The target is a DUF2691 domain-containing protein from Ruminiclostridium papyrosolvens.

Target sequence: MRNMGICFEITNGYGHYLSDLLEPLEAQNFMWLLSRDEIHLLEDGEFTNEFLFKAEERIISGDILYNRAKDNTYYMVFATLKAFNEEGAVEDITNYQEFLQSDCQMALCVYDCSGVILWCKDKQLLGKMYNYTLKMGYENVKYISETELLANRFRIE

Starting minibinder sequence: MRQLSAEEFMRFAAEAREINEPIRNIDLSMSEEEAEEFFREMERRAEELLRKYGGDTDDPRVYRIMERINMYYQLARMLYEEARRRRQ

Folding the sequences together gives this model.
Amino acid sequence: MRNMGICFEITNGYGHYLSDLLEPLEAQNFMWLLSRDEIHLLEDGEFTNEFLFKAEERIISGDILYNRAKDNTYYMVFATLKAFNEEGAVEDITNYQEFLQSDCQMALCVYDCSGVILWCKDKQLLGKMYNYTLKMGYENVKYISETELLANRFRIE
Amino acid sequence: MRQLSAEEFMRFAAEAREINEPIRNIDLSMSEEEAEEFFREMERRAEELLRKYGGDTDDPRVYRIMERINMYYQLARMLYEEARRRRQ
Repeated sequence: MRNMGICFEITNGYGHYLSDLLEPLEAQNFMWLLSRDEIHLLEDGEFTNEFLFKAEERIISGDILYNRAKDNTYYMVFATLKAFNEEGAVEDITNYQEFLQSDCQMALCVYDCSGVILWCKDKQLLGKMYNYTLKMGYENVKYISETELLANRFRIE
Repeated sequence: MRQLSAEEFMRFAAEAREINEPIRNIDLSMSEEEAEEFFREMERRAEELLRKYGGDTDDPRVYRIMERINMYYQLARMLYEEARRRRQ
């Protein structure tokens, strides 16, 4: 049995929860594609009319991604983030087969304000992340098998 | 233009998730009659949600959430139709 991902649930609330997810993934080591996101920026407990990332910020360094996620308060409705070893390798993937065939190292999806799906090729990093999710007390933590992904479950587009 | 407060939007989003959950976990083995009733119920709940929170607002965040419900709904219809065809 080969595990290729994790799913779990985070708090449905605003804060800096994206940085909590990015830290154990060593996000600063990667270039990231933000293929789709709706992350609403807050100030003083109320929504601004701004998103955490601008529409043109589609490829950003892990340093920028992590620091933006750590230094702000926001509410994540959804976000699809895809990690690559270098900017020249960045390409969008829309399904598990494309993920496998690409240089994408991991894909992180936050959905429905609190659901999280992670696909990750690095088994040691996946294991580190699994243990972290248990330590953080996230709900419904489960490994995702390759069989489940091949059955079109736990999709990330 | 009226926009939802952060607390109102969080409640709206939580109610939207309750609609999305059964759609994401659709039972593909349903009969055609069961599936039509399921999709009708999801439509009814989505319409009620929009009416509750989107009545006199032009808050674009409301319509973006509703577009996402529709995306899940259309995907679920596609998956169900493919599963039904394979059984025939």

All structures and binding effects described here are computed predictions, and none has been measured.

The first variant, S5T, ranks about the same as the starting design. Binder Ser5 lies in the loop before helix 1 and only grazes target Glu46 and Phe47, and threonine does likewise. An added methyl group probably has little to offer so near the edge of the interface. The starting sequence remains the working design.

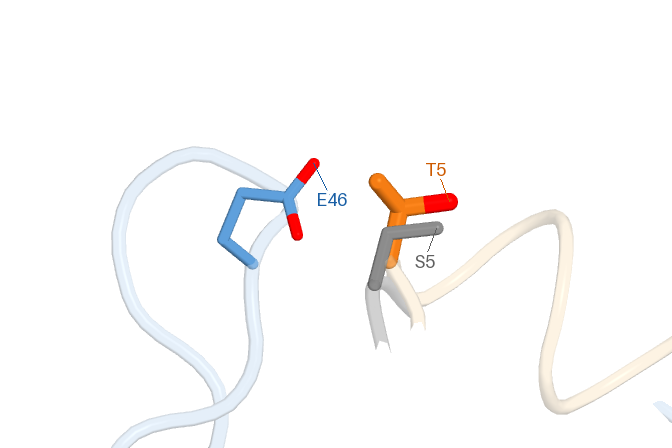
S5T is shown near target Glu46, with the old side chain in gray, the new one in orange and target residues in blue. Each close-up shows one of several predicted models, with close polar atoms joined by dashes; only those that persist from model to model count as bonds in the text.

M10T/R17H/R61V/Y72R is predicted to weaken binding greatly. In the working design, Met10 of helix 1 rests against target Tyr14 and Tyr75, while binder Arg17 forms a salt bridge with target Glu9, lies against Asp112 and hydrogen-bonds to Ser114. On helix 3, Arg61 leans on target His40 and Phe47, and Tyr72 skims target Tyr111 and Asp112. The variant has no reliable bound model. Shortening three contacting side chains could cost both surface coverage and charge pairing, but no single replacement can be blamed.

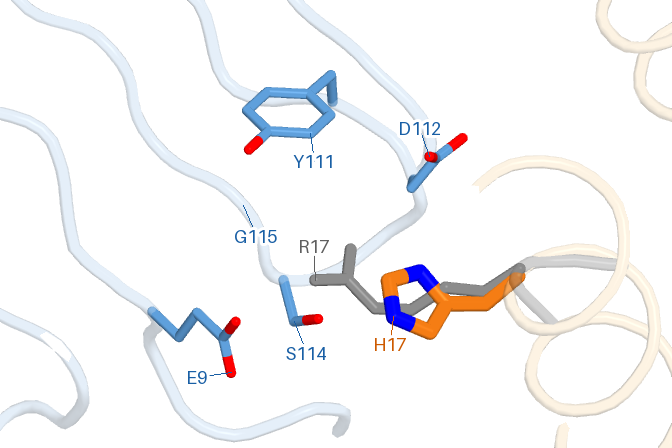
R17H is shown with target Glu9, Tyr111, Asp112 and Ser114, the variant laid onto the earlier design's pose.

Q3A/A6E/R17E/R68E ranks far worse than the working design. Binder Gln3 normally hydrogen-bonds to target Asn49, and binder Ala6 sits against target Phe47. On helix 3, Arg68 pairs with target Glu38 and lies along Phe78. The variant cannot be placed with confidence, so its contacts are unknown. Charge repulsion is a reasonable guess, since glutamates replace two arginines that faced acidic target residues, although the other replacements may contribute.

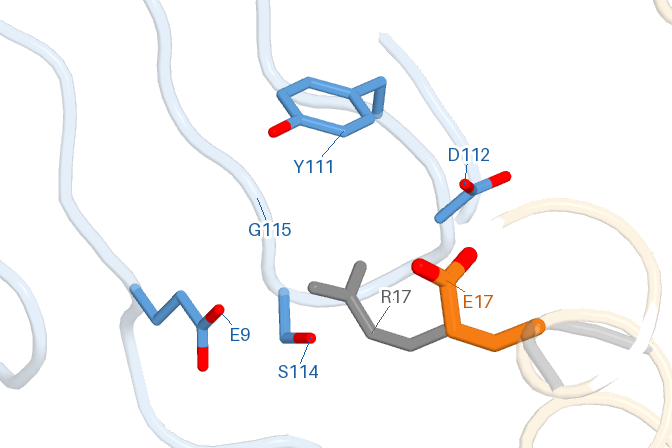
R17E is overlaid on the earlier design's pose, near target Glu9, Asp112 and Ser114.

With R68L alone, the modelled interaction gets weaker. Arginine at this binder position offers a charged tip to target Glu38 and a long hydrocarbon stem to Phe78. Leucine could supply nonpolar contact but cannot form the salt bridge, which suggests that charge or reach matters here. The bound arrangement is too uncertain to confirm this, and Arg68 stays.

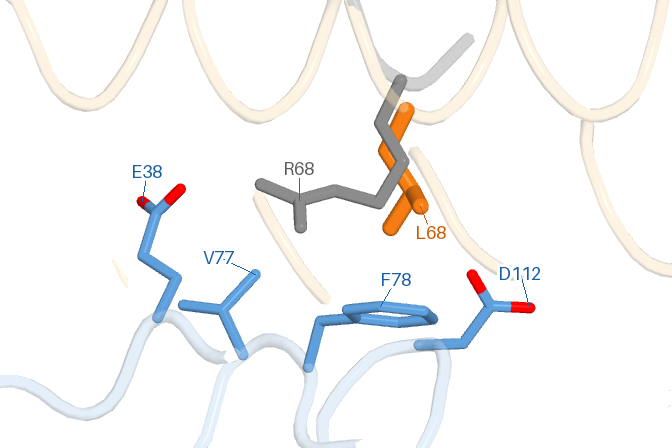
R68L is shown among target Glu38, Val77, Phe78 and Asp112.

R61K is favored by the calculation. Binder Lys61 lies against target His40 and Phe47, just as arginine did, so the contacts do not explain the gain. Lysine keeps the positive charge and flexible stem, and its smaller tip may simply fit more easily. R61K enters the working design.

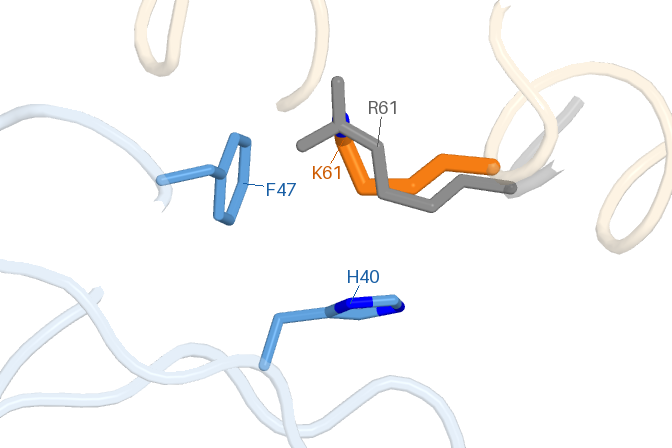
R61K is shown beside target His40 and Phe47.

F9M is predicted to weaken binding. Binder Phe9, on helix 1, nestles against a hydrophobic patch made of target Phe47, Tyr75 and Val77. Methionine still meets the two aromatic residues but no longer reaches Val77. Nearby, binder Ala13 loses contact with target Tyr75, and a backbone hydrogen bond between binder Ala6 and target Glu46 disappears. A broad, rigid ring appears to fill this site and seat the helix better than a flexible chain, and Phe9 is retained.

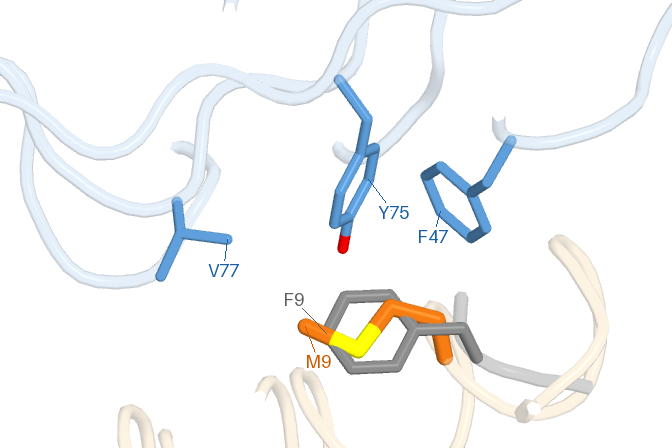
F9M is shown with target Phe47, Tyr75 and Val77.

The calculation strongly disfavors A6S/F9M/A14M/R68Q. Serine puts a polar group where binder Ala6 meets target Phe47, methionine enlarges binder Ala14 at the fringe near target Asn12, and glutamine removes the charge that binder Arg68 presents to target Glu38. F9M is already unfavorable alone. No dependable complex emerges, and the share of each replacement in the larger loss is unknown.

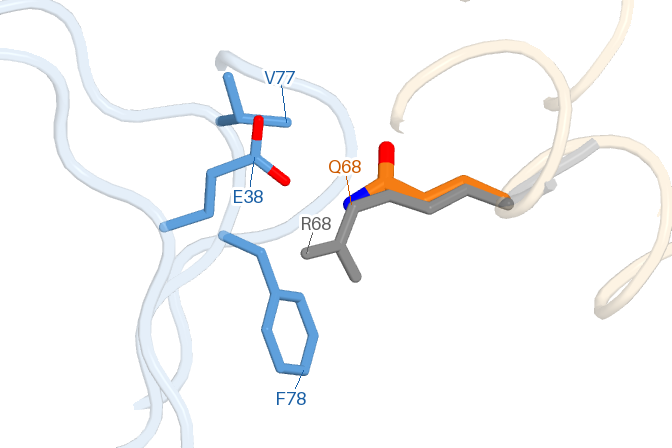
R68Q is shown near target Glu38, Val77 and Phe78, with the variant superimposed on the earlier design's pose.

K61Y makes the modelled interaction much weaker. An aromatic ring might seem a natural partner for target His40 and Phe47, which binder Lys61 touches, yet the tyrosine variant finds no convincing placement. Since both lysine and arginine are accommodated, the site may need a flexible side chain, a positive charge, or both. The working design keeps Lys61.

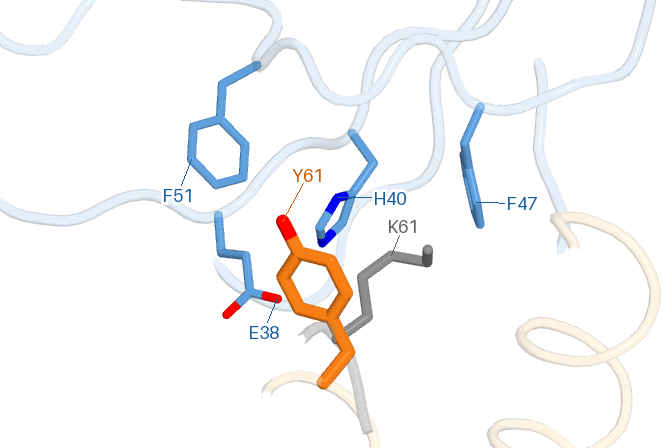
K61Y is shown amid target Glu38, His40, Phe47 and Phe51.

F9K/A13F/R17I/K61P also ranks far worse. It puts a charge where binder Phe9 covers the hydrophobic patch, and a large ring where binder Ala13 fits against target Tyr75 and Cys113. Isoleucine cannot reproduce the polar bonds of binder Arg17 to target Glu9 and Ser114, and proline at position 61 may distort helix 3. Any of these could be harmful, and without a trustworthy bound model their effects cannot be separated.

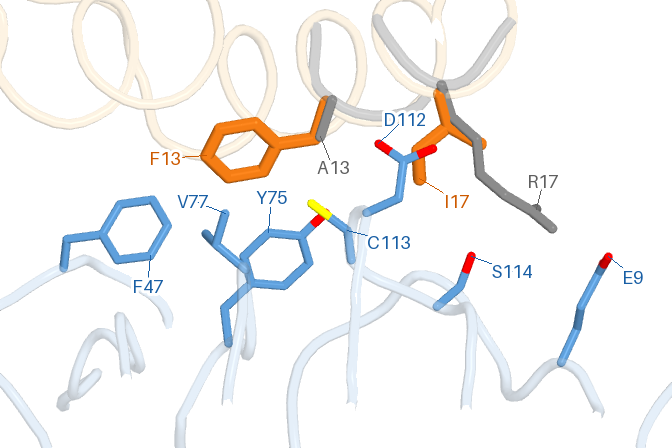
R17I and A13F are laid onto the earlier design's pose, with target Glu9, Tyr75, Asp112 and Cys113 among the surrounding residues.

A6L is predicted to strengthen binding. Near the start of helix 1, the small side chain of Ala6 reaches only target Phe47, whereas leucine extends to Tyr14, Leu42 and Tyr75 as well. It seems to fill hydrophobic space that alanine left empty. The backbone hydrogen bond to target Glu46 is gone, as are the contacts of binder Gln3 with target Asn49 and binder Ala13 with target Tyr75, but the extra burial apparently outweighs these losses. Leu6 joins Lys61 in the working design.

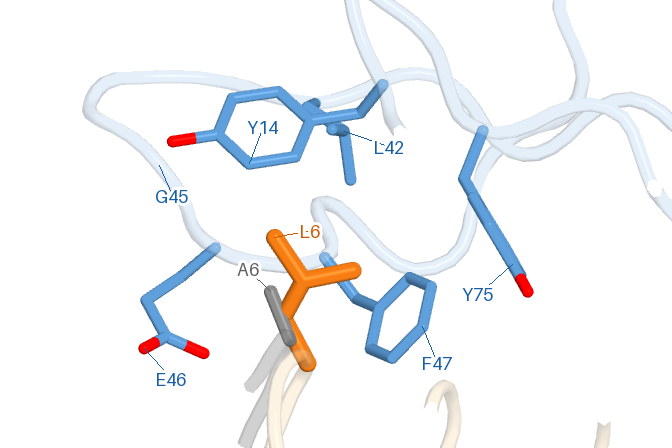
A6L is shown surrounded by target Tyr14, Leu42, Phe47 and Tyr75.

R17K leaves predicted binding essentially unchanged. In the current working design, binder Arg17 touches target Asp112 and hydrogen-bonds to Ser114, but no longer shows its salt bridge to Glu9. Lysine keeps both contacts and restores the bridge, while a close approach between like charges, binder Arg68 and target Arg36, disappears. These apparent benefits bring no clear gain, so either basic residue seems to serve. Arg17 stays for now.

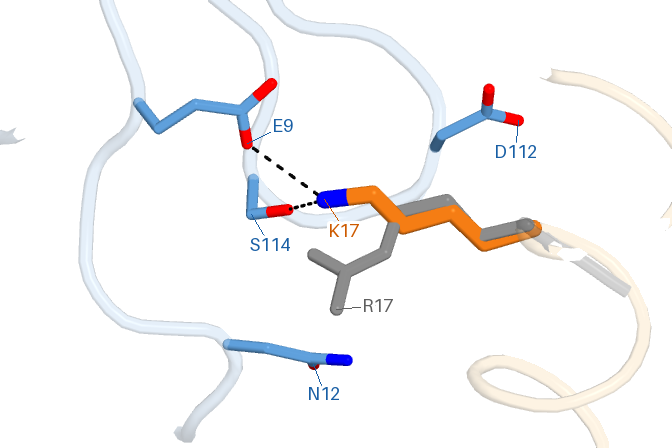
R17K is shown with target Glu9, Asn12, Asp112 and Ser114.

The modelled interaction gets far weaker with L6A/L28R/R68L/Y72N. Returning binder position 6 to alanine gives up target Tyr14, Leu42 and Tyr75, leaving only Phe47. Binder Leu68 keeps contact with target Phe78 and avoids the like charge of Arg36, but loses the salt bridge to Glu38. In the binder loop, Arg28 gains a hydrogen bond to the backbone of target Asn152, while Asn72 on helix 3 merely brushes target Asp112. The earlier single replacements point to positions 6 and 68 as likely causes, though this variant cannot apportion the loss.

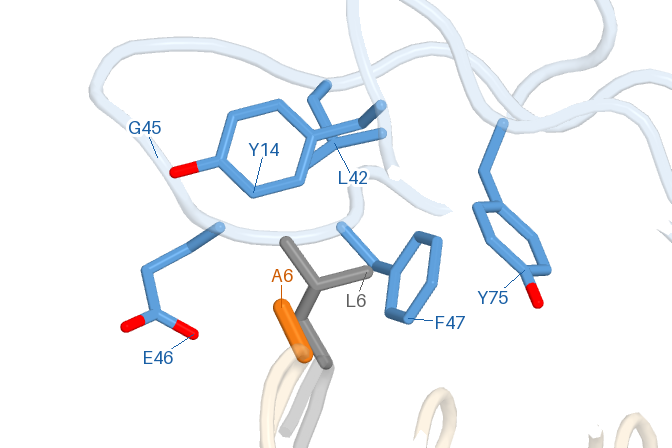
L6A is shown facing target Tyr14, Leu42, Phe47 and Tyr75.

N20K is disfavored by the calculation. Binder Asn20, on helix 1, sits against target Asp112 and hydrogen-bonds to it. Lysine turns that bond into a salt bridge, and binder Tyr72 also gains a hydrogen bond to Asp112, while binder Arg17 loses its contact there. The contacts alone do not account for the result. With binder Arg17 and Arg24 already nearby, another long, positive side chain may crowd the aspartate. Asn20 is kept.

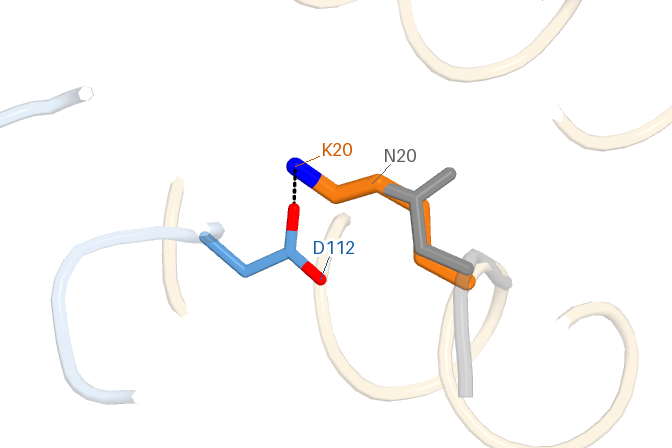
N20K is shown next to target Asp112.

S5T/R17K/M71E/L75F ranks better than the working design. On helix 3, Met71 only grazed target Arg36, whereas Glu71 forms a salt bridge with it. Binder Leu75 had no consistent partner, but Phe75 lies against target Arg155, and aromatic faces generally suit arginine side chains. Binder Thr5 stays peripheral, and binder Lys17 pairs with target Glu9 and touches Asp112, without the hydrogen bond to Ser114. Because S5T and R17K each made little difference alone, the helix 3 replacements are the likelier source of the gain, although neither is tested separately. All four are carried forward.

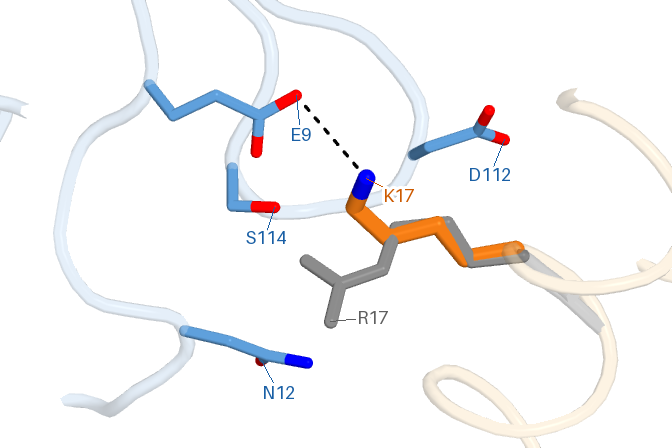
R17K is shown in this combined variant with target Glu9, Asn12, Asp112 and Ser114.

M78E is neither favored nor disfavored to any clear degree. Binder Met78, farther along helix 3, has no persistent contact with the target. Glutamate comes just within reach of target Arg155 without forming a salt bridge, and binder Phe75 picks up contact with target Arg153. An opposite charge that is merely nearby seems to add little, and Met78 remains.

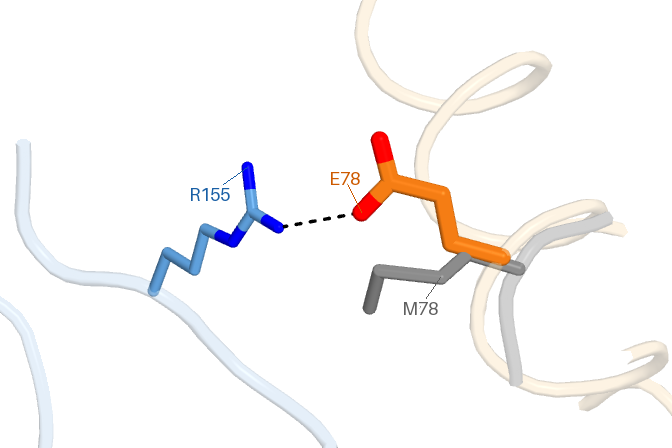
M78E is shown near target Arg155.

The best design overall carries S5T/A6L/R17K/R61K/M71E/L75F. It ranks far better than the starting design, and its interface is predicted with confidence.

Final sequence: MRQLTLEEFMRFAAEAKEINEPIRNIDLSMSEEEAEEFFREMERRAEELLRKYGGDTDDPKVYRIMERINEYYQFARMLYEEARRRRQ

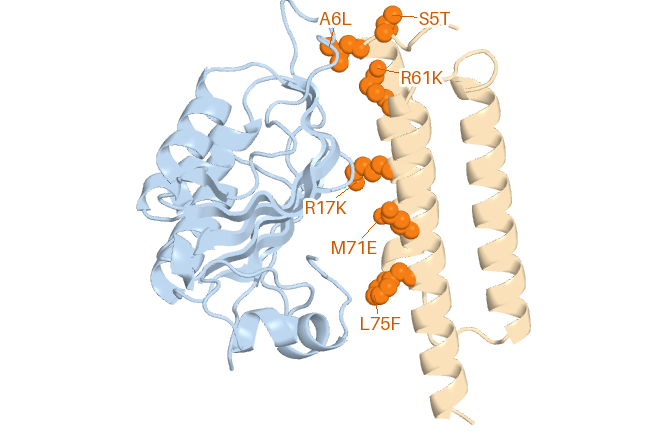
The final complex is shown with the target in pale blue, the binder in pale orange and the side chains that differ from the start as orange spheres.

The predictions favor a binder whose first helix covers the hydrophobic surface of target Tyr14, Leu42, Phe47, Tyr75 and Val77, with leucine at position 6, phenylalanine at 9 and Met10 alongside. Farther along, they favor lysine or arginine at 17, facing target Glu9 and Asp112, and a neutral asparagine at 20 to hydrogen-bond with Asp112. Binder Arg24 and Arg64 form salt bridges with target Asp112 and Glu38, respectively, though neither is varied.

On helix 3, the calculations prefer lysine at 61, against target His40 and Phe47, and arginine at 68, beside target Phe78, even though its bridge to Glu38 is absent from the final model. Glutamate at 71 and phenylalanine at 75, facing target Arg36 and Arg155, are supported only as part of a combination. The replacements tried at positions 5 and 78 make little difference. The predictions argue against alanine at 6, methionine at 9, lysine at 20, tyrosine at 61 and leucine at 68, and against stripping several of the binder's hydrophobic or basic contacts at once.